The target is the bifunctional sulfur carrier protein/thiazole synthase protein from Salinivirga cyanobacteriivorans.

Target sequence: MIVNIKNITIFAEGKIKGANLKKTRRFTMKLQINHKEEQFEQNELTLYKLLEIKDLTFKRLLIRVNGKVINENEIGDTKLKDGDQLDIVRIISGG

Starting antibody Fv, numbered sequentially along each chain: VH: QVQLQQSGAELVKPGASVKLSCKASGYTYVSKYFYWVKQRPGQGLEWIGEINLDDGNTNFNEKFKSKATLTVDKSSSTAYMQLSSLTSEDSAVYYCTRGRSATYWGQGTLVTVSA VL: DIQMTQSPASLSVSVGETVTITCRASENVFFGLAWYQQKQGKSPQLLVYAISTLADGVPSRFSGSGSGTQYSLKINSLQSEDFGSYYCQHNSEPPLTFGGGTKLEIK

Backbone model:
């Protein structure tokens, strides 16, 4: 069998054996969002930018970052750091 | 970091169609939306519509829904807008943006519709 | 659709003055309010987003404020490079409509 040094043949096994380290993207931030880990390529991320990525910028939201409620006028200036815990809940106005 | 390069000026006849392009480049990740803005000479900005780069879904200002067709090529990060059945009212500069916050703007494409 | 009513339509002022431009939305736009500057013959440029957050590189003499349906852009100590047109926009829900614009001219 001839192995091309430009191509990793480990994919033929269909398993990850450390040779899948062809990193075409770099994750620099991990967040806990509603108790679920998500990874992001940005090394700087504001709450507003996170909401834009998640397509939530036009929603009425209750947002907590590390337990602290974030008001609407703080969203653009709230910087996130690796490991932050976020709760993001849509609020239905009513009654 | 992110740059939006738009296609060149167009001079077209009434009733024709034109297809404008907007290519994004750079390594900064932004919102999945491209959107387009119309500005007639001496006038304000009109939001035309947007397209999601990932799934191709669109939203339009109702005024432009039958005028404009939006498409994307994800592999080249390029958005397209086709304007159909051109009239003099379509003579304008057309801008593309990337992201609903419109952080990045193209340089604009002048479309002139002349008999 | 949410309509954005911007005032004044034009304003003639001198360098060093303080300017306030207002924008009223027909409905609550929450944090989805932005301001743009457009100089003659150029593309618009983002100044303020999320009501009050300055875009990168925007001088601190610019400030945004407001809530609900009423919003303002303030320019303290106007500089010669600040003349041009200003637009508000909501990005709360499509269509992402702009205000009618304010042309800021040198007196």
């Amino acid at each position: 069998m001839i192995v091309n040094i430009k191509n990793i043949t480990i994919f033929a096994e269909g398993k990850i054996k450390g040779a899948n380290l062809k990193k075409t993207r770099r994750f620099t931030m991990k967040l806990q969002i509603n108790h679920k880990e998500e990874q992001f390529e940005q090394n700087e991320l504001t709450l507003y930018k996170l909401l834009e990525i998640k397509d939530l910028t036009f929603k009425r939201l209750l947002i907590r970052v590390n337990g602290k409620v974030i008001n609407e006028n703080e969203i653009g200036d709230t910087k996130l750091k690796d490991g932050d815990q976020l709760d993001i809940v849509r609020i239905i106005s009513g009654g | 970091q992110v740059q939006l390069q738009q296609s060149g000026a167009e001079l077209v006849k009434p009733g024709a169609s034109v297809k404008l392009s907007c290519k994004a480049s750079g390594y900064t990740y932004v919102s999945k939306y491209f959107y387009w803005v119309k500005q007639r000479p001496g006038q304000g900005l009109e939001w035309i519509g947007e397209i999601n780069l990932d799934d191709g879904n669109t939203n339009f200002n109702e005024k432009f829904k039958s005028k404009a067709t939006l498409t994307v090529d994800k592999s080249s990060s390029t958005a397209y807008m086709q304007l159909s059945s051109l009239t003099s009212e379509d003579s304008a500069v057309y801008y593309c943006t990337r992201g609903r916050s419109a952080t990045y703007w193209g340089q604009g494409t002048l479309v002139t519709v002349s008999a | 659709d949410i309509q954005m009513t911007q005032s004044p339509a034009s304003l003639s002022v001198s360098v060093g003055e303080t300017v306030t431009i207002t924008c009223r939305a027909s409905e609550n736009v929450f944090f989805g309010l932005a301001w743009y500057q457009q100089k003659q013959g150029k593309s618009p440029q983002l100044l303020v987003y999320a009501i009050s957050t300055l875009a990168d590189g925007v001088p601190s003499r610019f400030s945004g404020s407001g809530s609900g349906t009423q919003y303002s852009l303030k320019i303290n100590s106007l500089q010669s490079e600040d003349f041009g047109s200003y637009y508000c926009q909501h990005n709360s829900e499509p269509p992402l409509t702009f205000g009618g614009g304010t042309k800021l001219e040198i007196k």

All structures and binding effects described here come from computation rather than measurement.

## Design 1: VL Y49R

Problem: What does the framework substitution VL Y49R do?

Solution: The design is predicted to bind far worse than the starting Fv, which remains the working design. VL Tyr49 rests against target Tyr48 on a helix, whereas the arginine variant has no reliable placement. Losing the aromatic pairing may be responsible.

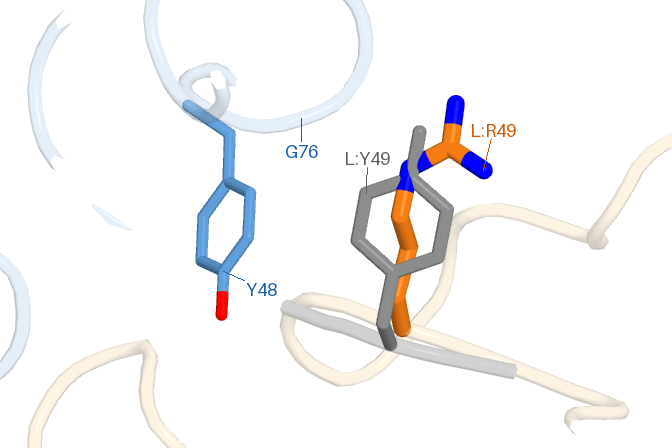
VL Y49R overlaid on the earlier pose, with the old side chain gray, the new one orange, and target Tyr48 and Gly76 blue. Each close-up shows one of several predicted models, with close polar atoms joined by dashes; some don't hold up in repeat predictions, and the text doesn't count them.

## Design 2: VH S31W + VL A50V

Problem: How does VH S31W + VL A50V fare, enlarging residues in CDR-H1 and CDR-L2?

Solution: It comes out behind in the prediction and is dropped. VH Ser31 only grazes target Glu52, and VL Ala50 sits against target Tyr48. The variant cannot be placed confidently, and neither substitution can be blamed alone.

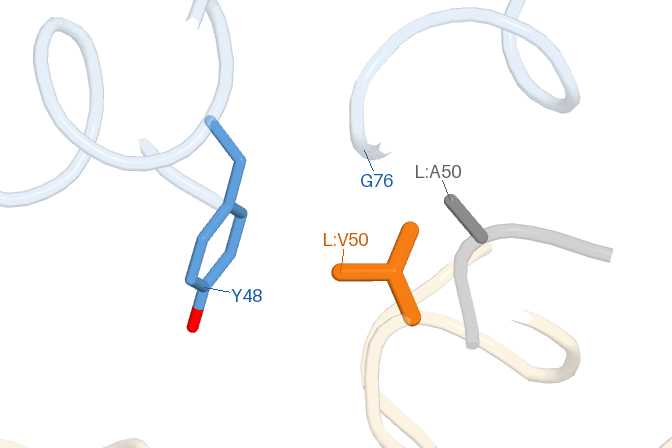
VL A50V with target Tyr48 and Gly76.

## Design 3: VL F31M + A50L

Problem: What follows from VL F31M + A50L, in CDR-L1 and CDR-L2?

Solution: Predicted binding is about the same, so the working design stands. VL Phe31 nestles among target Tyr48, Leu51, Thr57, Glu72 and Ile75, while methionine reaches only Glu72 and Asn73. VL Leu50 keeps target Tyr48 and adds Phe58.

The binder shifts: target Phe58 trades VH Arg100 for VL Ser92, and VL Phe30 leaves target Arg60 and Glu72. Gains and losses plausibly cancel.

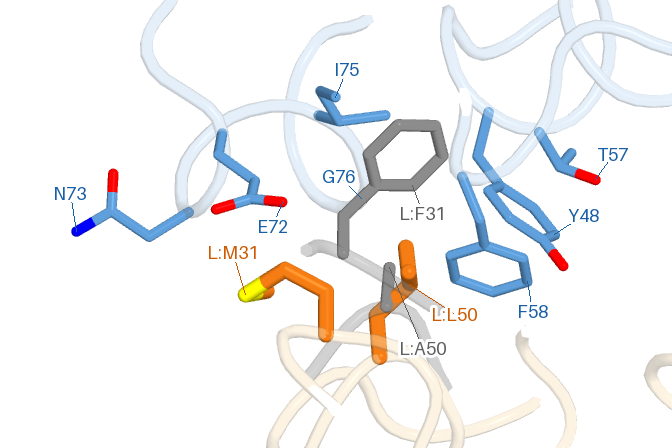
VL F31M + A50L with target Tyr48, Thr57, Phe58, Glu72, Asn73 and Ile75.

## Design 4: VL S52R

Problem: Does a long, positive side chain suit CDR-L2, as in VL S52R?

Solution: The modelled interface improves, and S52R enters the working design. Serine hardly reaches target Asn73. Arginine lies along that residue, hydrogen-bonds to its backbone and forms a salt bridge with target Asp77, so both reach and charge seem to suit this acidic helix. VL Phe31 also picks up target Leu61.

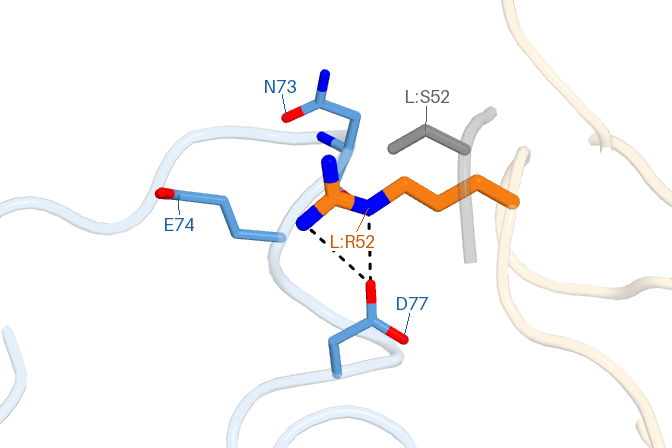
VL S52R with target Asn73, Glu74 and Asp77.

## Design 5: VL F31R

Problem: What about arginine in CDR-L1, through VL F31R?

Solution: This is computed to be unfavorable, so VL Phe31 stays. Arginine keeps target Leu51, Leu61 and Ile75, hydrogen-bonds to the backbone of Leu56, Thr57 and Lys59, and pairs with Glu72, but loses the ring's contact with Tyr48. The new polar bonds may not repay burying a charge in a largely hydrophobic pocket, even with VH Tyr29 now touching target Ile53.

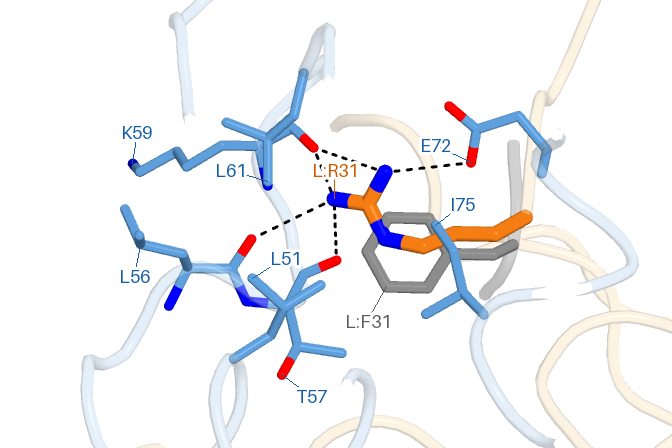
VL F31R with target Leu51, Leu56, Thr57, Lys59, Leu61, Glu72 and Ile75.

## Design 6: VL A50H

Problem: How does CDR-L2 respond to VL A50H?

Solution: The design falls far behind in the prediction and is set aside. Alanine's methyl group tucks against target Tyr48, and with histidine no dependable pose emerges. A polar ring probably fits this spot poorly.

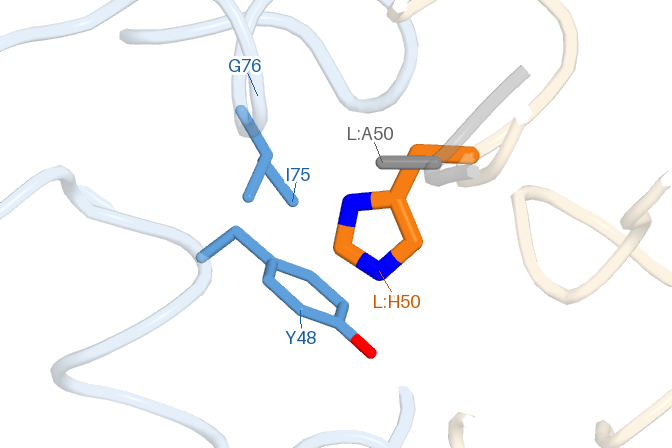
VL A50H with target Tyr48, Ile75 and Gly76.

## Design 7: VL T53S

Problem: What happens when VL T53S removes a methyl group from CDR-L2?

Solution: The design is predicted to bind worse, and threonine is retained. Both residues lie against target Gly76 and hydrogen-bond to Asp77, so the contacts do not explain the difference.

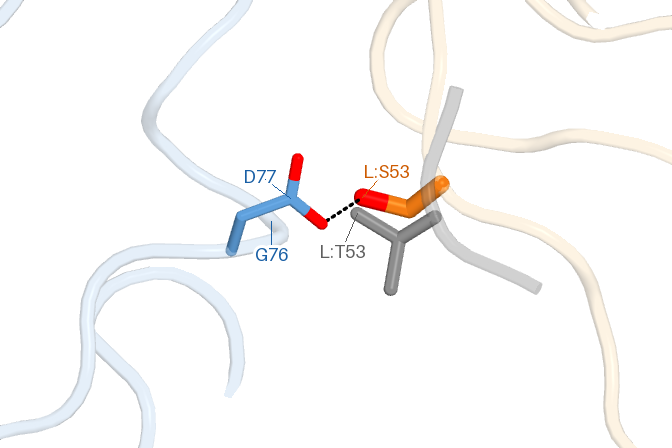
VL T53S with target Gly76 and Asp77.

## Design 8: VL F31T + R52L

Problem: Where does VL F31T + R52L lead, shortening side chains in CDR-L1 and CDR-L2?

Solution: The modelled interface deteriorates sharply, and neither substitution is kept. The pair removes the ring in the pocket around target Leu51 and Ile75, along with the charge that pairs with target Asp77. No trustworthy pose remains, and each substitution's share is unknown.

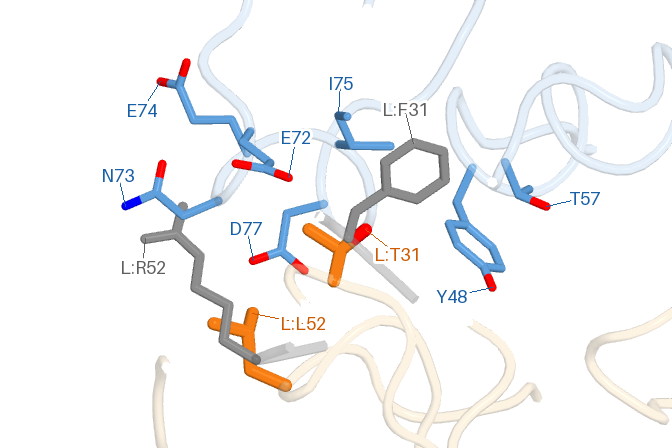
VL F31T + R52L with target Tyr48, Thr57, Glu72, Asn73, Ile75 and Asp77.

## Design 9: VH V30T + T103E

Problem: What comes of making CDR-H1 and CDR-H3 more polar with VH V30T + T103E?

Solution: The pair comes out ahead in the prediction and joins the working design. VH Val30 only brushes target Glu52 and Ile53, whereas threonine hydrogen-bonds to Glu52 and rests against Lys49 and Ile53. VH Thr103 has no steady partner, but glutamate forms a salt bridge with target Lys49. Both appear to complement this charged helix, though neither is tested alone.

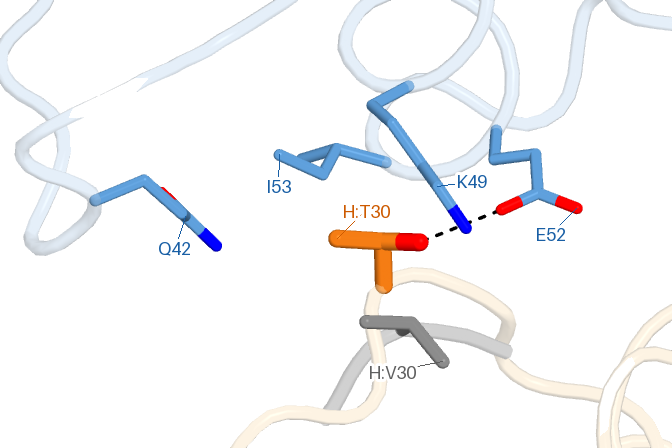
VH V30T with target Gln42, Lys49, Glu52 and Ile53.

## Design 10: VL E93Q

Problem: What is the effect of neutralizing a CDR-L3 charge with VL E93Q?

Solution: The design is predicted to bind better and becomes the working design. Glutamate merely skims target Phe58, while glutamine hydrogen-bonds to target Arg60. The salt bridge from VH Arg100 to target Asp55, seen in the starting Fv, also returns. A neutral amide may be easier to shield from water here than a carboxylate.

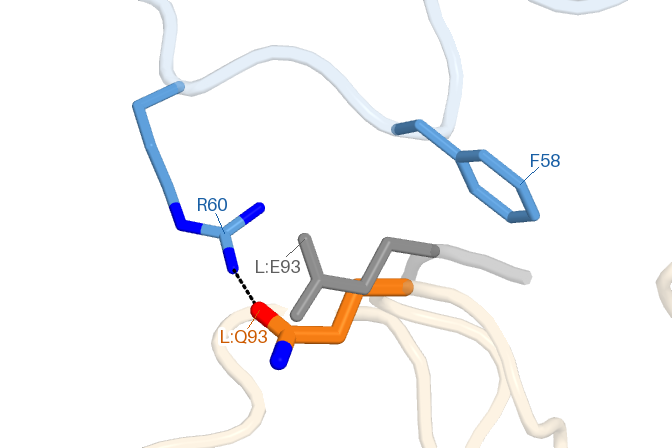
VL E93Q with target Phe58 and Arg60.

## Design 11: VL L96M

Problem: Does a more flexible side chain suit CDR-L3, as in VL L96M?

Solution: It is computed to be unfavorable, so leucine stays. Either residue contacts target Phe58, but with methionine VH Arg100 loses its salt bridge to target Asp55. Branched leucine may hold this region in better register.

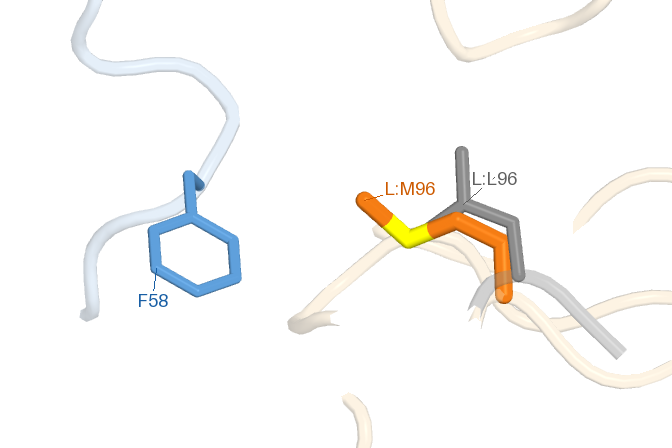
VL L96M with target Phe58.

## Design 12: VH S101M

Problem: What does added hydrophobic bulk do in CDR-H3, with VH S101M?

Solution: The modelled interface deteriorates, and serine is kept. In the working design it only lightly touches target Tyr48 and Glu52. Methionine settles against Tyr48, but VH Tyr33 stops packing against target Asp55, which may outweigh the gain.

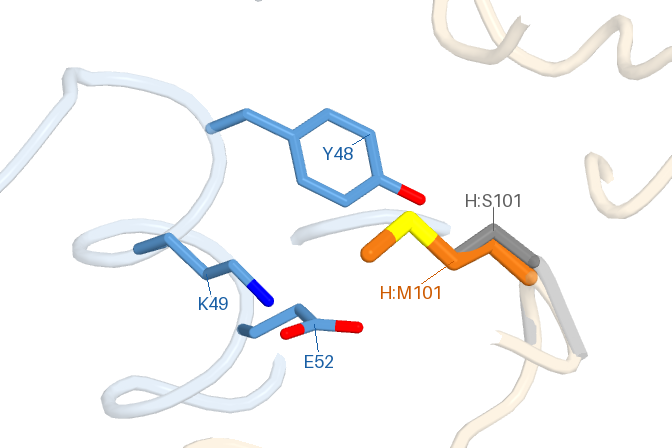
VH S101M with target Tyr48, Lys49 and Glu52.

## Design 13: VL Y49V

Problem: How does a small, branched framework residue fare, in VL Y49V?

Solution: This design is predicted to bind far worse and is discarded. Valine still touches target Tyr48, as tyrosine does, and VH Ser101 now packs there too. Together with Y49R, this suggests that the broad aromatic surface matters more than contact alone.

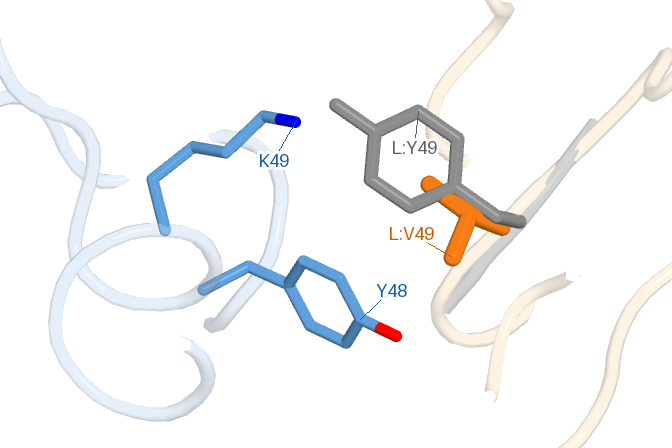
VL Y49V with target Tyr48 and Lys49.

## Design 14: VL A50Y

Problem: What if CDR-L2 gains a tyrosine, through VL A50Y?

Solution: It comes out behind in the prediction, leaving alanine in place. Beyond alanine's contact with target Tyr48, tyrosine reaches Phe58, Ile75 and Gly76 and hydrogen-bonds to the Glu72 backbone.

The binder moves, bringing VL Phe31 onto target Asn73 and VL Ser92 onto target Phe58, while VH Tyr33 and Arg100 lose their hold on target Asp55. That loss seems to cost more than the extra packing provides.

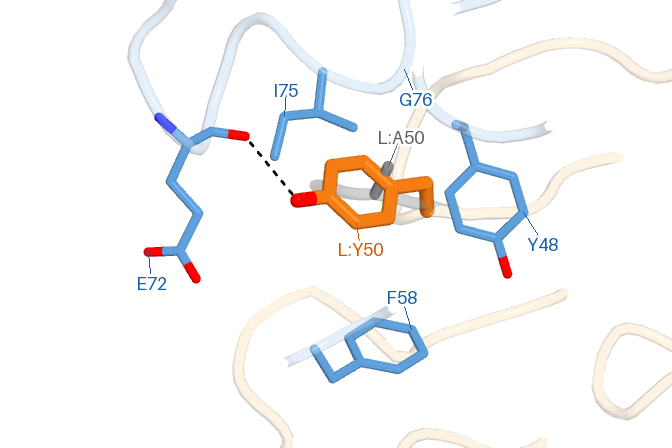
VL A50Y with target Tyr48, Phe58, Glu72, Ile75 and Gly76.

## Design 15: VH N52R

Problem: What does a positive charge in CDR-H2 bring, with VH N52R?

Solution: Predicted binding is essentially unchanged, and the substitution is not carried forward. Asparagine scarcely meets target Asp55, whereas arginine forms a salt bridge with it. VH Tyr33 and Arg100 already engage that aspartate, so another partner may add little.

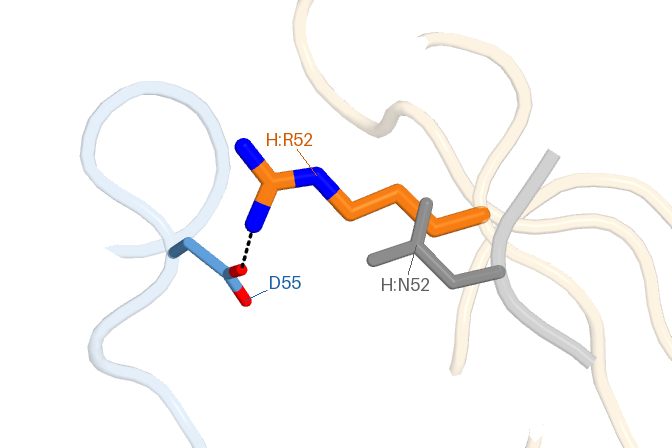
VH N52R with target Asp55.

## The resulting design

The best design overall comes from Design 10 and combines VH V30T + T103E with VL S52R + E93Q. It is predicted to bind far better than the starting Fv, and its interface is modelled with confidence.

Final sequence: VH: QVQLQQSGAELVKPGASVKLSCKASGYTYTSKYFYWVKQRPGQGLEWIGEINLDDGNTNFNEKFKSKATLTVDKSSSTAYMQLSSLTSEDSAVYYCTRGRSAEYWGQGTLVTVSA VL: DIQMTQSPASLSVSVGETVTITCRASENVFFGLAWYQQKQGKSPQLLVYAIRTLADGVPSRFSGSGSGTQYSLKINSLQSEDFGSYYCQHNSQPPLTFGGGTKLEIK

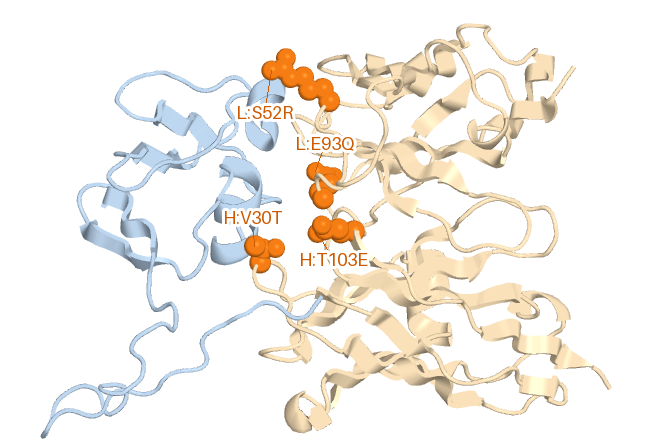
The whole final complex, with the target pale blue, the binder pale orange and the side chains that differ from the start as orange spheres.

## What this target wants

The predictions favor an aromatic core around target Tyr48, with VL Tyr49 against it, VL Phe31 in the adjoining pocket and a small alanine at VL position 50. Nearby, leucine is preferred to methionine at VL position 96, against target Phe58.

Around that core, they favor well-matched polar side chains. VL Arg52 and Thr53 engage target Asp77, neutral VL Gln93 meets target Arg60, and VH Thr30 and Glu103, tested only together, address target Glu52 and Lys49. VH Tyr33 and Arg100 hold target Asp55.

The modelled results argue against replacing the core aromatics, enlarging VL Ala50, trimming VL Thr53, or gaining local packing at the expense of the hold on target Asp55. The predicted gains come from giving polar partners to positions that have little contact with the target, although a further salt bridge to the already engaged Asp55 brings no clear benefit.